Substitutions in a minibinder against a DUF4325 domain-containing protein

The target is a DUF4325 domain-containing protein, or possibly one domain of it: MVEINICDDFTDTPGARTYDDGEFSGQEFYDKILLPKYEEALKKKVKLQIDLDGTYGYASSFLNEAFSRLGNKYKPNEVWDNLILISNEVPKYIDKIKEYIYEKRK

The starting binder is a minibinder of 91 residues: SRRRIVTFSVDPLPDGRLDVRLEEDGEVLSREVVTVEEFFAEAPRFAARVLALVPRPEKGRILLRALLADVRKNPRRSDSFELPVPRGPRQ

Predicted complex (target, then binder):
């Protein structure tokens, strides 16, 4: 199983969008954790599980930057089918992440 | 114990103003429609309202600063954050 726990593996306060906006950004999370883990999961032919619980919250900019990059690099339908999202504290994050995966980037 | 969710959201309106809302568990605690200029002039007041609702204001400030930076870069994009707030000691 390939897993990410954002709180444990990255930050408990995911807010910044890009490197220019500060440390622990959505761009940094994509580059250093999300993309490598997603590609590992693809290689192993398993889904990637992402646990969003335990943080002090998420800025929409953080989630938007990370997941729109993933949906742009790969096909959005395939990305969505290859993720297992856990967000019991704030269930709406699951819907937001789906929206961002399907968002076209310029 | 179930957490309460504090949501701060900023949504652009067609006329270029911003719909600024503070919610707790879906209940709107405040809603203001302001210009982009007014939003940044009033940012300390919006921040104070959010931080009054959370147990760890330093963490809330991180999310607030991120939202402010993002709105400054693109005031035509919706932005928000949610803070799950633990319930206090049982009753």
């Amino acid at each position: 199983m390939v897993e990410i726990n954002i709180c444990d593996d990255f930050t408990d306060t995911p807010g910044a969008r890009t490197y220019d906006d500060g440390e622990f950004s959505g761009q940094e999370f994509y580059d250093k954790i999300l993309l490598p883990k997603y590609e590992e999961a693809l290689k192993k032919k398993v889904k990637l599980q992402i646990d969003l619980d335990g943080t002090y919250g998420y800025a929409s900019s953080f989630l938007n930057e990370a997941f729109s990059r993933l949906g742009n690099k790969y096909k959005p339908n395939e990305v969505w089918d290859n993720l297992i999202l856990i967000s019991n504290e704030v269930p709406k994050y699951i819907d937001k992440i789906k929206e961002y995966i399907y968002e076209k980037r310029k | 114990s179930r957490r309460r969710i504090v949501t701060f959201s900023v949504d652009p309106l067609p006329d270029g103003r911003l719909d600024v809302r503070l919610e707790e568990d879906g209940e709107v605690l405040s809603r203001e429609v302001v210009t982009v200029e007014e939003f940044f002039a009033e940012a300390p007041r919006f921040a104070a309202r959010v931080l009054a609702l959370v147990p760890r204001p330093e963490k809330g400030r991180i999310l607030l600063r991120a939202l402010l930076a993002d709105v400054r870069k693109n005031p035509r994009r919706s932005d928000s954050f949610e803070l799950p707030v633990p319930r206090g000691p049982r009753q």

The site is built from target loops and the helices beside them. The binder's second helix lies along the target's D12 to D21 stretch and its Y56 to Y58 loop. The binder's fourth strand makes a backbone hydrogen bond with target S60 and reaches target V90, K92, Y93 and K96, while its first strand meets target E89 and V90. All structures and binding effects described here are computed, not measured.

1. L63→Q + A69→K scores below the starting design. In helix 2, L63 rests against target T13, G57 and Y58. Glutamine keeps the T13 contact but trades the others for hydrogen bonds to the backbone of target G57 and A59. K69 lies against target D21 and bonds to its backbone, where alanine hardly reached. The added polar contacts do not explain the decline, and neither substitution can be singled out. The start remains the running best.

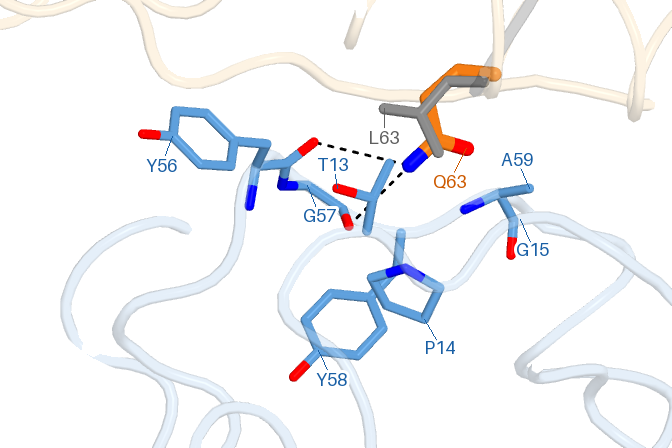
L63→Q beside target T13 to G15 and Y56 to A59, with the old side chain in gray, the new one in orange and target residues in blue. In every panel, a dashed line is a polar contact in that particular model; some don't hold up in repeat predictions, and the text doesn't count them.

2. K59→A + E82→K is predicted to be severely damaging. Alanine in helix 2 loses the lysine's salt bridge to target D12 and its contact with target T13. On strand 4, E82 pairs with both target K92 and K96, and lysine forfeits these salt bridges along with the packing on target V90. Putting a positive charge beside two lysines is a plausible cause, although this mutant does not separate the two changes.

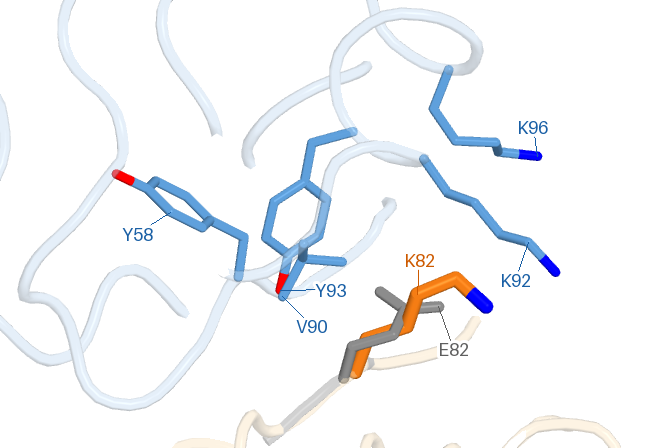
E82→K with target Y58, V90, K92, Y93 and K96.

3. F81→I improves predicted binding. The phenylalanine on strand 4 only grazes target Y58 and A59, whereas isoleucine settles against A59, and nearby binder D79 gains hydrogen bonds to target S61. A compact, β-branched side chain suits a strand and may let this one sit more snugly. The mutant becomes the running best.

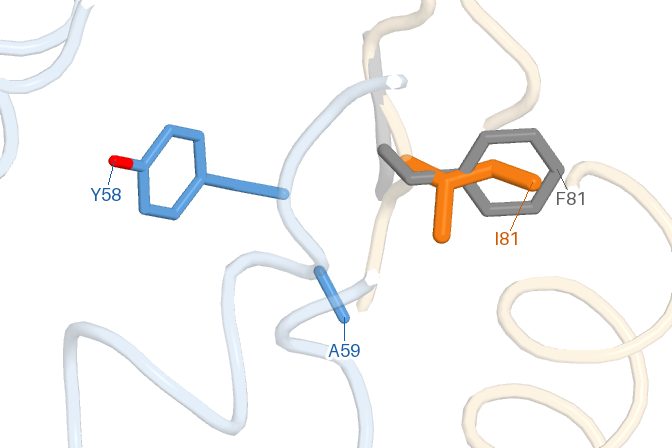
F81→I next to target Y58 and A59.

4. I62→N leaves predicted binding essentially unchanged. Isoleucine in helix 2 leans on target T13, which asparagine scarcely reaches, and the bonds from binder D79 to target S61 also disappear. Neither contact seems essential. As with every tie, the running best stays as it is.

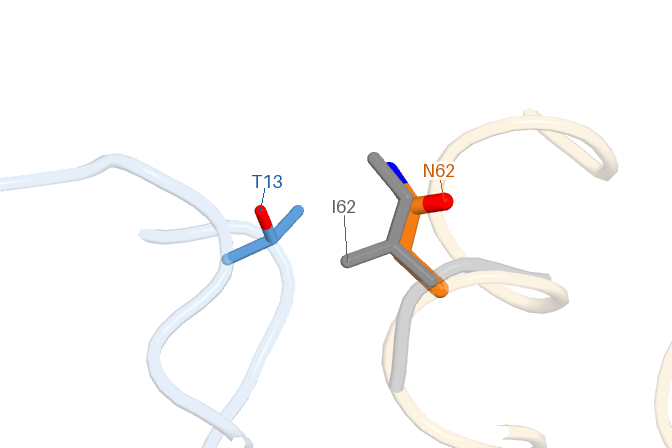
I62→N beside target T13.

5. R3→A + I5→M is predicted to be tolerated. On strand 1, alanine gives up the salt bridge to target E89, while methionine covers target V90 as isoleucine did. Elsewhere, binder S80 loses its hydrogen bond to target K96. The arginine's charge pairing probably contributes little, unless the methionine is compensating for it.

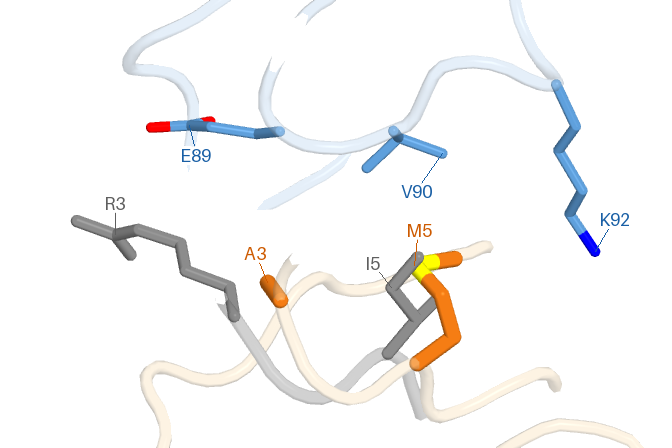
R3→A + I5→M with target E89, V90 and K92.

6. R3→Y scores above the running best. Tyrosine still lies against target E89, but makes a hydrogen bond in place of the salt bridge. Its ring may offer the glutamate a flatter, less mobile surface, with less flexibility to lose on binding than arginine has. Y3 is carried forward alongside I81.

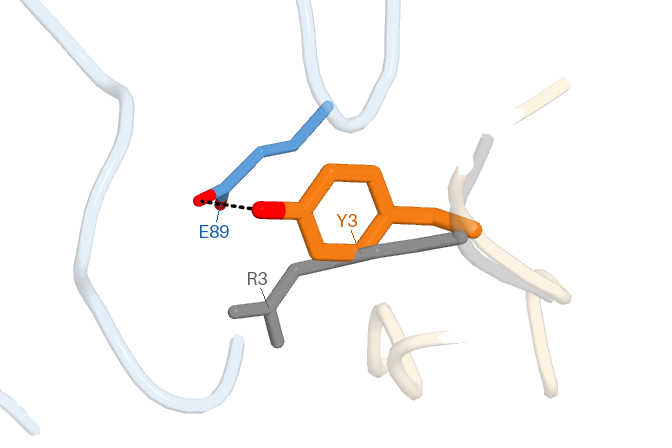
R3→Y beside target E89.

7. With R56→N, predicted binding is about the same. This binder loop residue stays in contact with target Y56 but no longer hydrogen-bonds to it. That bond appears dispensable, as polar contacts that compete with water often are.

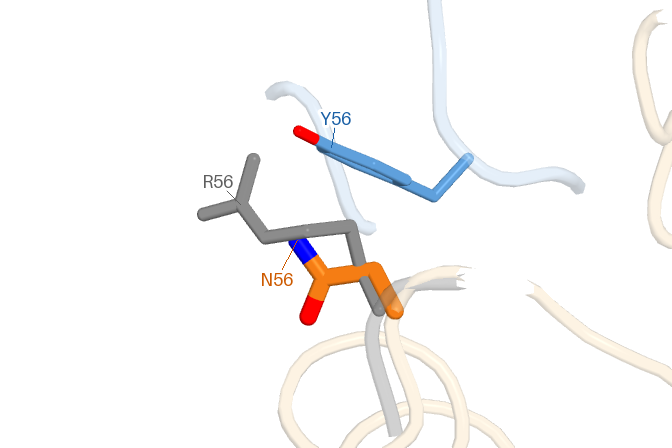
Binder R56→N next to target Y56.

8. K59→G is expected neither to help nor to hurt. Removing the side chain from helix 2 costs the salt bridge to target D12 and most of the contact with target T13 and Y56. Neighbouring binder E58 now packs and hydrogen-bonds with Y56, which may compensate. The result points toward E82→K as the main problem in mutant 2, though both the replacement and the background differ.

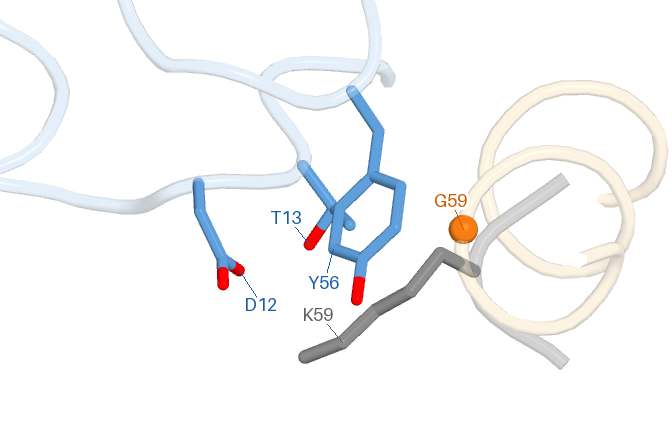
K59→G with target D12, T13 and Y56.

9. L63→K scores level with the running best. Lysine leaves target T13, lies along target P14, G57 and Y58, and hydrogen-bonds to the backbone of P14 and G57. Its aliphatic stem can plausibly stand in for leucine while the amine finds carbonyl partners, but the extra bonds bring no net predicted gain.

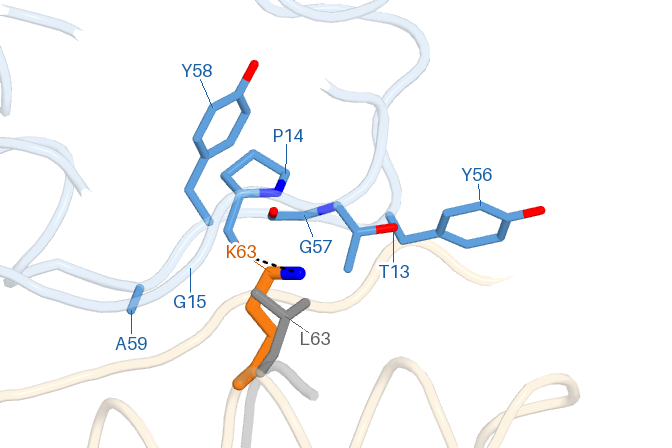
L63→K among target T13 to G15 and Y56 to A59.

10. L63→V is predicted to be tolerated. The shorter side chain touches target T13 and Y56 and lets go of target G57 and Y58. With leucine, lysine and valine all performing alike, this helix position does not look like a tightly shaped pocket. L63 stays.

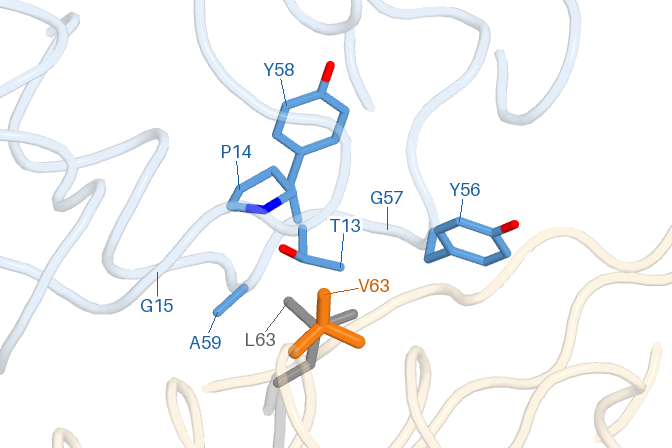
L63→V among target T13 to G15 and Y56 to A59.

11. D70→L reduces predicted binding. The aspartate in helix 2 forms a salt bridge with target R17, although it also sits near the like charge of target D21. Leucine removes that repulsion and packs against target D21 and S61, but offers R17 nothing. Hydrogen bonds from strand 4 to the target's S61 backbone and K96 go too. Losing a polar partner for R17 seems to cost more than the new packing returns.

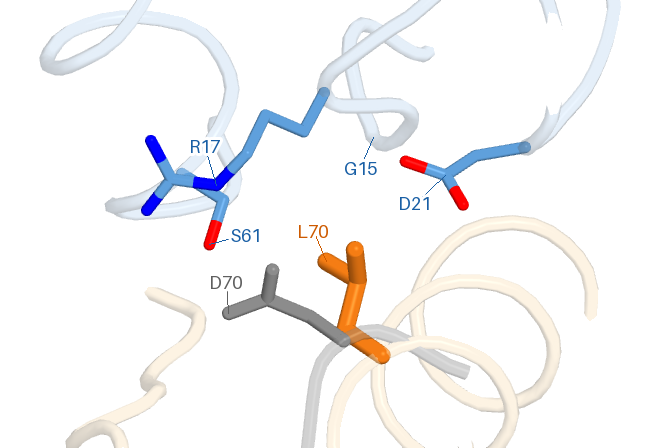
D70→L with target G15, R17, D21 and S61.

12. D70→Q makes no appreciable difference to predicted binding. Glutamine also gives up the salt bridge, but it hydrogen-bonds to both target R17 and D21 and stays against target S61. Set beside the leucine result, this suggests that the position needs polar contact with R17 more than it needs a negative charge. D70 is retained.

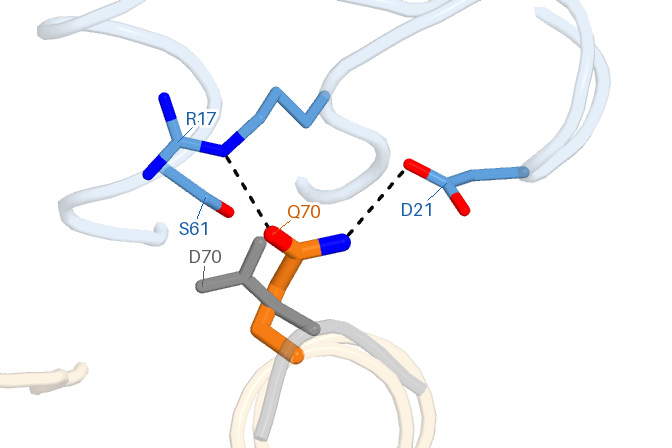
D70→Q with target R17, D21 and S61.

13. A69→T + D79→S is predicted to be advantageous. In helix 2, threonine rests on target D21, where alanine had no lasting contact, and binder K73 now packs there as well. On strand 4, serine surrenders the aspartate's hydrogen bonds to target S60 and S61. In the intervening loop, binder R77 stops packing on target R17 and gains a hydrogen bond to target N64 and a salt bridge to target E103. Those same R77 bonds appear in mutants 1 and 10 without an improvement, so they are unlikely to be the whole explanation. Better coverage of D21 may contribute, but the credit cannot be divided. Both substitutions enter the running best.

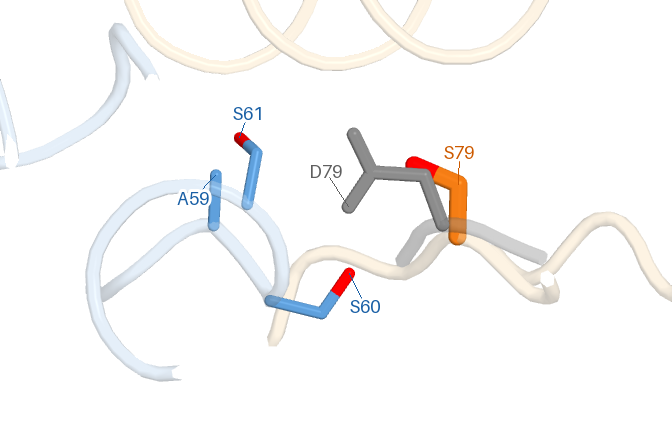
D79→S beside target A59, S60 and S61.

14. R56→N + T69→R scores about the same as the running best. The loop asparagine again drops the hydrogen bond to target Y56. Arginine keeps the packing on target D21, and adds a salt bridge to it and a bond to the backbone of target D20. Meanwhile, binder E82 loses its bridge to target K92. The gains and losses may cancel, or may all be small, and neither substitution is kept.

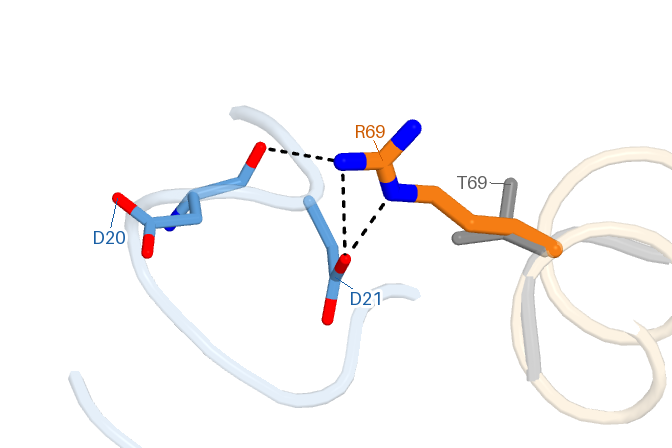
T69→R next to target D20 and D21.

15. R56→N + S80→P is expected to hurt. The asparagine behaves as before, and since it is tolerated in mutants 7 and 14, suspicion falls on the proline. P80 keeps the backbone bonding to target S60 but loses the serine's bond to target K96, and binder E82 slips away from target V90 and K92. Both polar contacts are lost separately in tolerated mutants, so the cause may be the combined loss, or the constraint that a proline ring puts on strand 4.

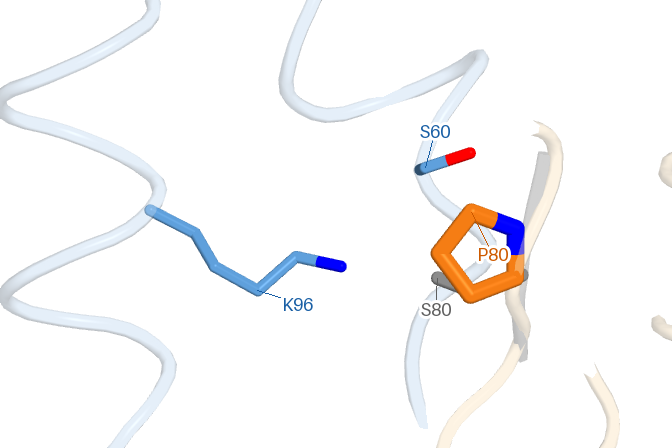
S80→P with target S60 and K96.

16. For E82→D, predicted binding is effectively unchanged. Aspartate preserves the salt bridges to target K92 and K96 and the backbone pairing with target Y58. It no longer packs against target V90 and K92, but adds a hydrogen bond to target Y93. Taken with mutant 2, this suggests that charge matters more here than side-chain length. E82 stays.

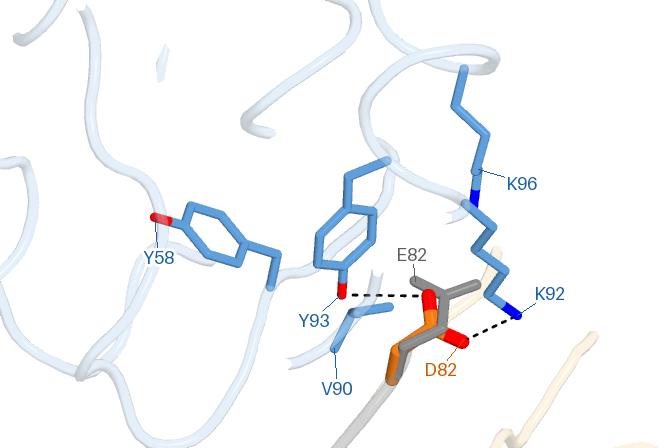
E82→D with target Y58, V90, K92, Y93 and K96.

The best design overall is mutant 13, which carries R3→Y + A69→T + D79→S + F81→I. It scores far above the start, and its interface is predicted with confidence.

Its sequence is: SRYRIVTFSVDPLPDGRLDVRLEEDGEVLSREVVTVEEFFAEAPRFAARVLALVPRPEKGRILLRALLTDVRKNPRRSSSIELPVPRGPRQ

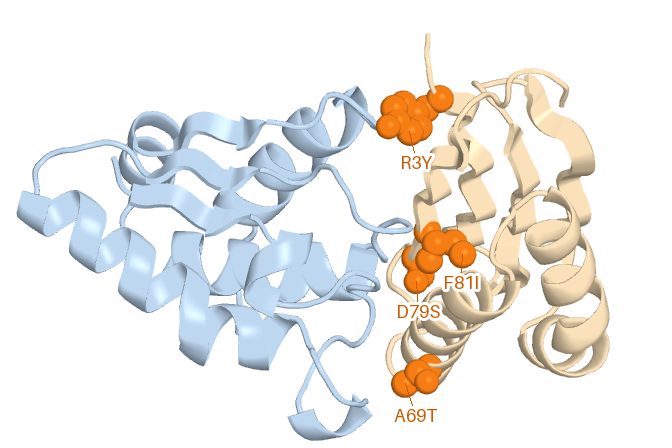
The whole final complex, with the target in pale blue, the binder in pale orange and the side chains that differ from the start as orange spheres.

The predictions favor a binder that holds this target through strand 4 and helix 2. On the strand, they favor backbone pairing with target S60 and Y58, isoleucine over phenylalanine at binder position 81 against target A59, and an acid of either length at 82, facing target K92 and K96. On the helix, position 70 does best with a polar partner for target R17, either aspartate or glutamine. Threonine at 69, against target D21, is favored in combination with serine at 79. On strand 1, tyrosine at position 3 suits target E89 better than arginine does.

Binder positions 56, 59, 62 and 63 accept the single substitutions tried, and adding hydrogen bonds or salt bridges does not reliably improve predicted binding. The changes to avoid are leucine at 70, glutamine at 63 together with lysine at 69, and, judging from double mutants, proline at 80 and especially a positive charge at 82.